A binder for this site on a bacterial DUF2948 domain-containing protein had to cover a few hydrophobic side chains set among carboxylates, hydroxyls and exposed loop backbone. Burying nonpolar surface is generally favorable, but polar groups that lose their water need new partners.

Target sequence: MIVELQLKGLKNKVDSSLKLKAFDEEGLTIISSLCQDSIIKINEFGYEQKSKRFAILMNRFCHEKENNKRIRSALHFDYVQKIKMKNINTKNKDETLVMLAVRFEVASMPSGSIVIEFSGNKAINLTIENIEVFLTDIGDSWVTNRKPDHDVD

The starting design was a helical minibinder of 94 residues: HDARRMERRLREVVIEGRLRGLSQEDIMALGKIVVFAFNPRVRRALKREHPEIYRLFEGAIESVEGVFEALRFAKRHPREWRRALRVMRRAARQ

This is the structural model for those sequences.
Amino acid sequence: MIVELQLKGLKNKVDSSLKLKAFDEEGLTIISSLCQDSIIKINEFGYEQKSKRFAILMNRFCHEKENNKRIRSALHFDYVQKIKMKNINTKNKDETLVMLAVRFEVASMPSGSIVIEFSGNKAINLTIENIEVFLTDIGDSWVTNRKPDHDVD
Amino acid sequence: HDARRMERRLREVVIEGRLRGLSQEDIMALGKIVVFAFNPRVRRALKREHPEIYRLFEGAIESVEGVFEALRFAKRHPREWRRALRVMRRAARQ
């Protein structure tokens, strides 16, 4: 009994974090929905040329929970060949970005572009060979007083 | 506004899957069922080629439990589900 209760407590802590992989457009849609309203600091994303990996560290709003929590998360994309940014000034270190959506625009299957859209008409465009995307929660969650302000129908 | 209803259903199945202790793989499978069920082209193709799965997807549109019923069907009928997946993916790309 006591050991089982301790194991359940450990499982609940591990199960509170997401580790999701997407290899197709349907999976990307799921990850996009979970990443909506993530807050990203200007200097917390980057590209590693050798691994062809683009990564974002973010404060993700836990839409899958009912208690207004945020958690530190990493979102990374593999097979990234080229990156373009729209309306993002990387020298403005005090600015944050609010993620709205992540979508795929096919060019020649399985290749195309992943477009990461932010509030304020800002975007990052990733030219990719194929969809390979990972969402990983990497810290403990915390309670926020501020809910994302989305008008829903 | 099927897109807004789909987004709400996606978040609902992630929540419920976590509460039920489902694996991350199963949570992604629930989400994919939602994405396909809310696509009218997918539903039209299933109505013709896989009518039982079409009826399950009608249930998935109506409720979270309908999504779980579709996943249970997929696990019990993996060969039919694989055939249906090919139909669904083709229809979604058109």

All structures and outcomes here were computed rather than measured, and real binding may differ.

Binder helices 1 and 2 lay against the target helix bearing Ile30, Ser33 and Leu34 and reached the neighboring strand and loops, while helix 6 approached target Asp24. Each variant was made from, and compared with, the working design, the best one up to that point.

## Variant 1: R18L

R18L was expected to reduce affinity. In helix 1, Arg18 had hydrogen-bonded to the backbone of target Asp15 and Ser16 and rested against Leu18 and Glu64, although it lay near the like charge of target Lys65. With leucine, the binder could not be placed reliably. Losing those hydrogen bonds may have been costly in this background, and arginine stayed.

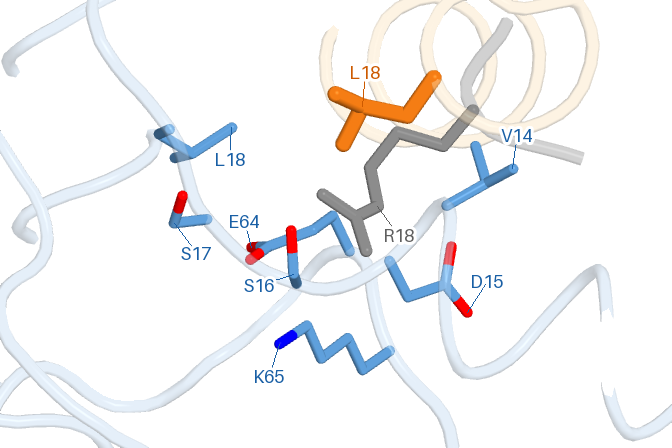
R18L near target Asp15, Ser16 and Lys65, with the old side chain in gray, the new one in orange and target residues in blue. In every panel, a dashed line is a polar contact in that particular model; some don't hold up in repeat predictions, and the text doesn't count them.

## Variant 2: R18H and G31I

Together, R18H and G31I were expected to reduce affinity greatly, and were dropped. No dependable binding mode emerged. Histidine may have been too short to reach the target backbone, and isoleucine may have crowded the spot where Gly31 of helix 2 grazed target Ile30.

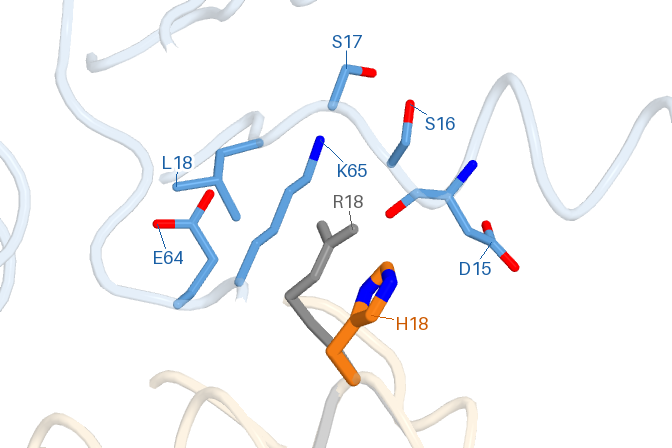
R18H overlaid on the earlier pose, beside target Asp15, Ser16 and Glu64.

## Variant 3: E7R

E7R was expected to enhance affinity and entered the working design. Glu7 in helix 1 had hydrogen-bonded to target Ser33, whereas arginine lay against that serine and bonded to target Gln36. Binder Leu10 and Lys32 gained contacts with target Ile30 and Glu26, respectively, while binder Val14 lost touch with target Glu64. A longer, positive side chain plausibly suited this acidic site.

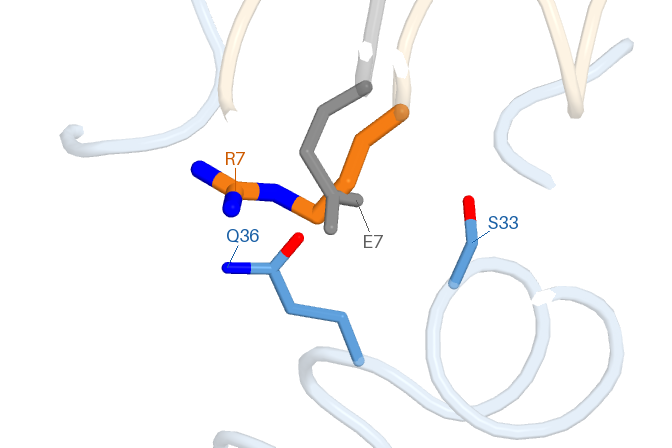
E7R beside target Ser33 and Gln36.

## Variant 4: G21H and S23W

The pair G21H and S23W was expected to reduce affinity sharply and was not kept. Neither binder loop residue had touched the target consistently, so lost contacts did not explain why the complex became uncertain. The loop may have needed glycine's flexibility or lacked room for tryptophan.

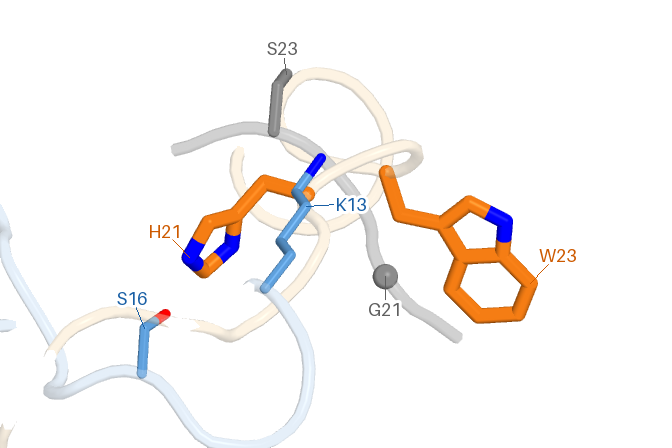
G21H and S23W overlaid on the earlier pose, near target Lys13 and Ser16.

## Variant 5: Q24Y and R89K

Combining Q24Y with R89K was expected to enhance affinity, and both were carried forward. In the working design, Gln24 of helix 2 had touched target Leu20 and bonded to the Lys21 backbone. Tyrosine spread along target Leu18, Lys19 and Leu20 and bonded to the Ser17 backbone. In helix 6, Arg89 by then had no stable partner, whereas lysine formed salt bridges with target Asp24 and Glu26. Either mutation could have supplied the gain.

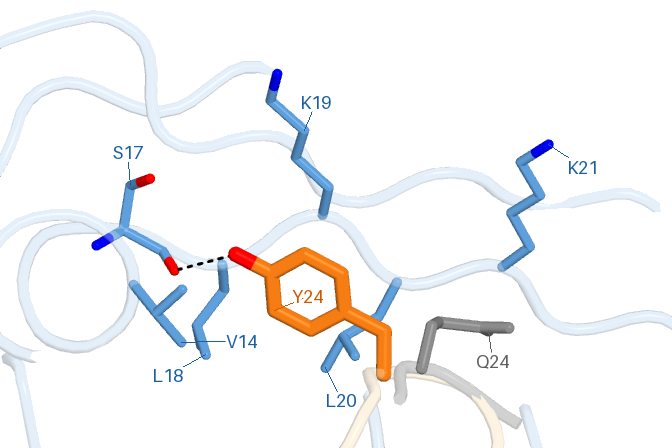
Q24Y alongside target Ser17 through Lys21.

## Variant 6: I15R

I15R was expected to enhance affinity greatly and was retained. Ile15 in helix 1 had leaned on Glu64 and Lys65 in a highly charged target loop. Arginine kept the contact with target Glu64 and added packing and a salt bridge with Glu66. Charge pairing, which isoleucine cannot offer, was the likely benefit.

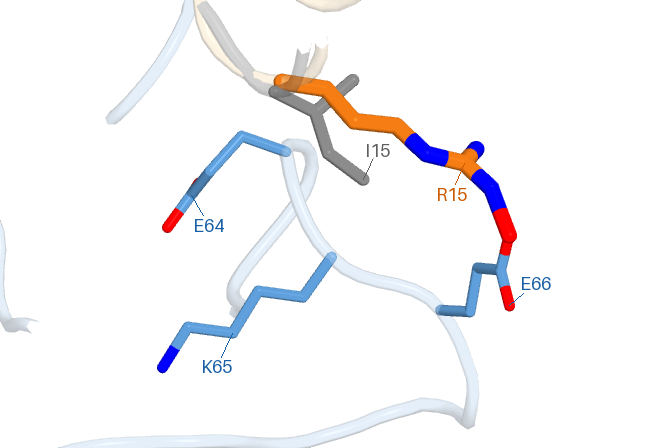
I15R beside target Glu64, Lys65 and Glu66.

## Variant 7: R15L and A92L

R15L with A92L was expected to reduce affinity substantially, so neither was adopted. Binder Leu15 found no lasting partner, and the bridge to target Glu66 disappeared. Position 92 in helix 6 only brushed target Glu26 with either side chain. The binder also shifted, losing the links from its Tyr24 to target Ser17 and from its Lys89 to target Asp24. Removing Arg15 seemed the likelier cause, though it was not isolated.

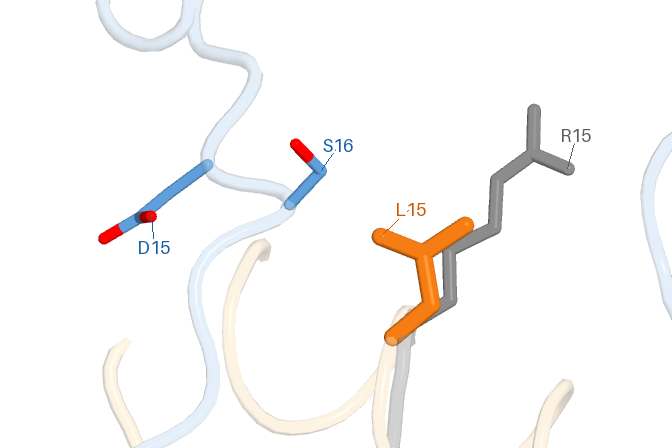
R15L with the old binder overlaid on the new pose, near target Asp15 and Ser16.

## Variant 8: Y24D and G31V

A large reduction in affinity was expected from Y24D and G31V, which were discarded. The variant had no convincing docked arrangement. Aspartate probably could not replace tyrosine's coverage of target Leu18 through Leu20, and valine added bulk close to target Ile30. Their effects could not be separated.

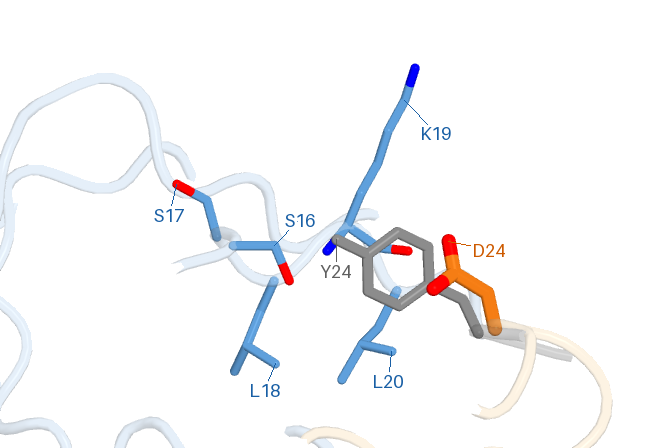
Y24D overlaid on the earlier pose, alongside target Ser16 through Leu20.

## Variant 9: M28L

M28L alone was expected to reduce affinity greatly, and methionine remained. Met28 in helix 2 had contacted target Leu20, Gly27 and Ile30, and leucine lost only the glycine contact. That small difference did not fully explain the outcome, but a flexible, unbranched chain may have fitted better between the target's strand and helix.

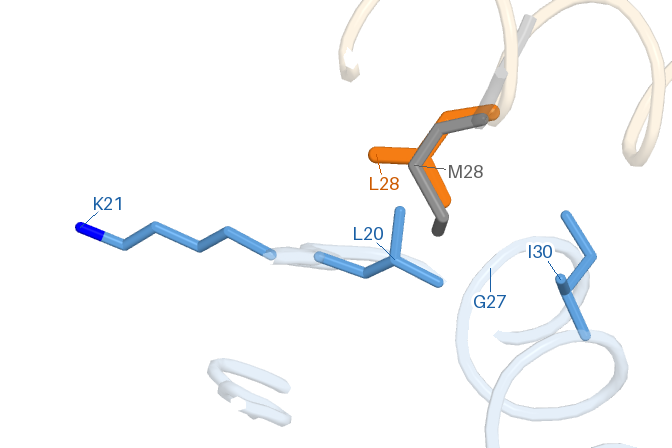
M28L among target Leu20, Gly27 and Ile30.

## Variant 10: R11K, R18K and M28L

R11K, R18K and M28L were jointly expected to reduce affinity steeply and were set aside. Arg11 in helix 1 had bonded to target Gln36 and the Ser33 backbone while lying against His63, and binder Arg18 had touched target Leu18. The new complex was too uncertain to interpret. Because M28L was already damaging alone, the result said little about either lysine.

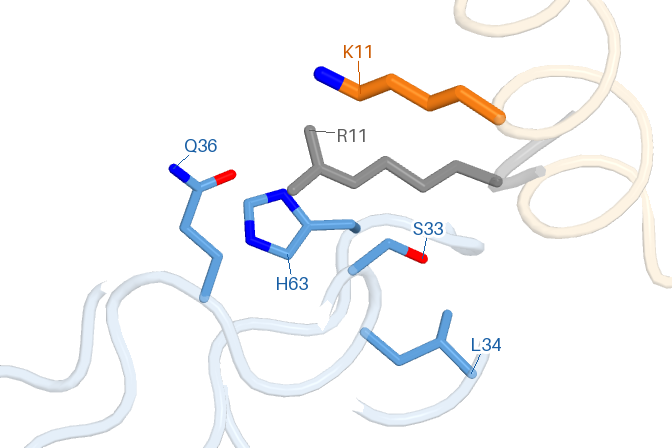
R11K overlaid on the earlier pose, near target Ser33, Gln36 and His63.

## Variant 11: R11L and K32M

R11L plus K32M was expected to reduce affinity strongly, leaving the working design unchanged. Binder Leu11 still touched target His63 but lost the hydrogen bonds to Ser33 and Gln36. Likewise, Met32 in helix 2 still touched target Glu26 but lost the salt bridge to Asp24. Binder Tyr24 and Lys89 each lost a polar link too, although binder Arg7 regained one to target Gln36. Packing apparently could not make up for the missing polar interactions.

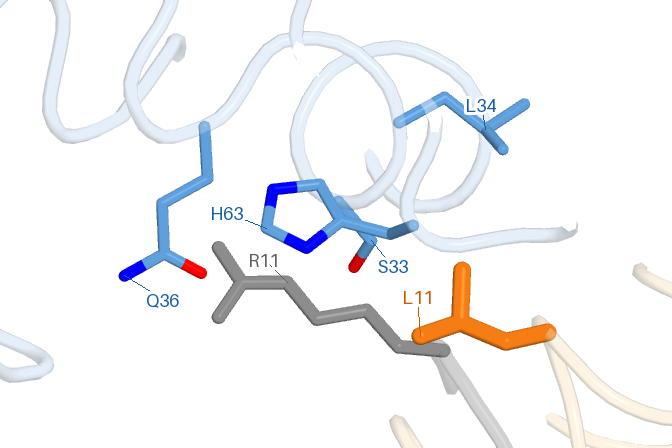
R11L beside target Ser33, Gln36 and His63.

## Variant 12: M6V, R15Y and V35R

The combination of M6V, R15Y and V35R was expected to reduce affinity greatly and was rejected. It gave no trustworthy placement. Tyrosine could not form the salt bridge to target Glu66, and valine shortened a helix 1 side chain that had reached target Thr29. Arginine may also have been too large where Val35 of helix 2 had met target Glu26 and Thr29.

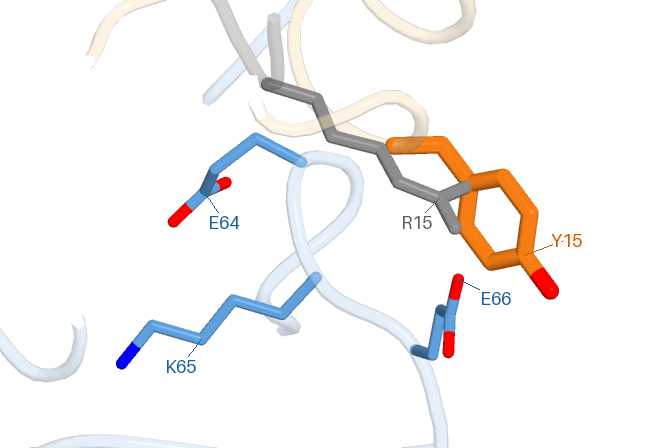
R15Y overlaid on the earlier pose, beside target Glu64, Lys65 and Glu66.

## Variant 13: L10I

On its own, L10I was expected to reduce affinity sharply, and the variant was not kept. Leu10 in helix 1 had nestled against target Ile30 and Ser33, but with isoleucine the binding mode was unresolved. The contacts offered no clear reason for so large an effect.

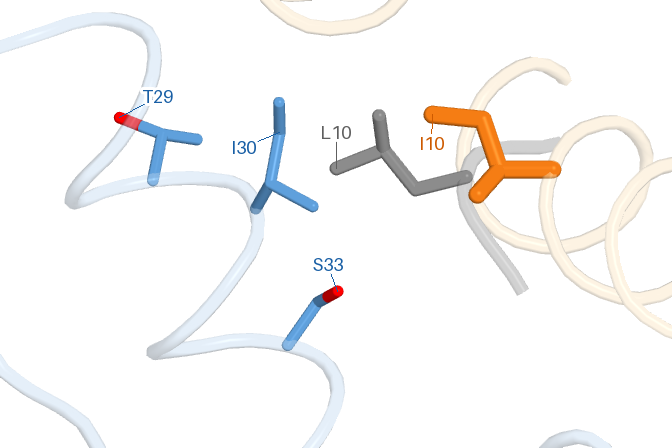
L10I overlaid on the earlier pose, near target Thr29, Ile30 and Ser33.

## Variant 14: R11N, F36A and A92Q

R11N, F36A and A92Q were expected to reduce affinity by a wide margin, and none was retained. Binder Asn11 touched target His63 and Glu64 without arginine's hydrogen bonds. In helix 2, positions 35 and 36 both lost contact with target Glu26, which binder Gln92 only skimmed. The losses on either helix could have contributed.

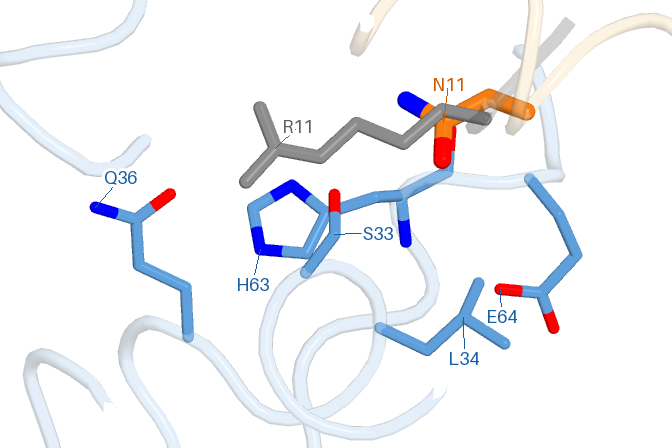
R11N among target Ser33, Gln36, His63 and Glu64.

## Variant 15: L10I, R18L and Y24Q

Together, L10I, R18L and Y24Q were expected to enhance affinity, and all were adopted. Binder Ile10 preserved the contacts with target Ile30 and Ser33, and binder Leu18 met target Ser16 and Leu18. The restored Gln24 kept tyrosine's packing and bonded to the backbone of both target Ser17 and Lys19. Binder Arg7 and Lys32 gained contacts with target Ser33 and Ile30, respectively, while binder Arg15 lost its packing against target Glu66 but kept the salt bridge.

L10I and R18L had each been unfavorable alone, so their effects appeared to depend on context. Arg18 had already lost its original hydrogen bonds, perhaps making it easier to replace. The contacts did not explain why isoleucine was now tolerated.

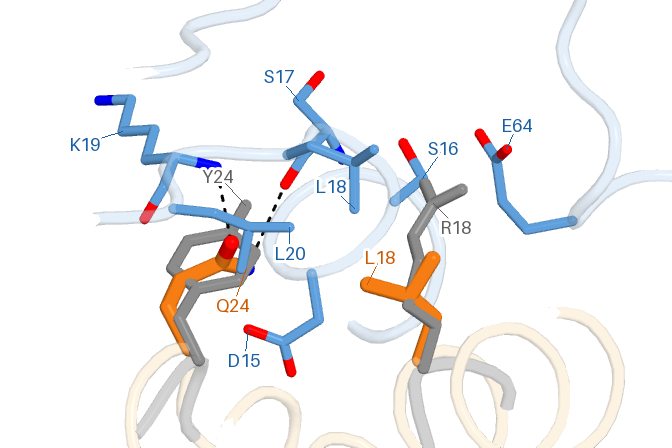
Y24Q and R18L alongside target Asp15 through Leu20 and Glu64.

## The final design

Variant 15 was the best overall, with predicted affinity far above that of the starting design. Its net mutations were E7R, L10I, I15R, R18L and R89K.

Final sequence: HDARRMRRRIREVVREGLLRGLSQEDIMALGKIVVFAFNPRVRRALKREHPEIYRLFEGAIESVEGVFEALRFAKRHPREWRRALRVMKRAARQ

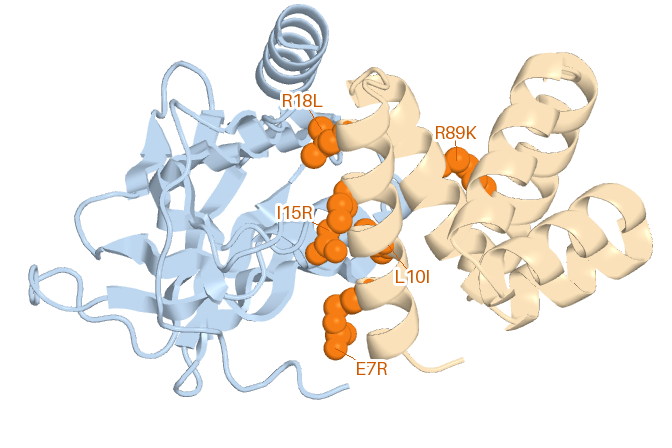
The final complex, with the target in pale blue, the binder in pale orange and side chains that differ from the start as orange spheres.

The predictions favored a closely fitted nonpolar center, with binder Met28 against target Leu20, Gly27 and Ile30, accompanied by binder Ile10, Val14, Val35 and Phe36. Around it they favored long, positive side chains on the binder: Arg7 and Arg11 near target Ser33 and Gln36, Arg15 at target Glu66, and Lys32 and Lys89 at target Asp24 and Glu26. Binder position 24 suited glutamine or tyrosine, which could both pack along the target strand and hydrogen-bond to backbone, while the choices at positions 10 and 18 depended on the accompanying residues.

The predictions disfavored leucine at binder position 28 and combinations that removed Arg11, Arg15 or Lys32. Variants that enlarged binder Gly31 or added bulk to the loop at Gly21 and Ser23 also fared poorly, although none of those mutations was tested alone.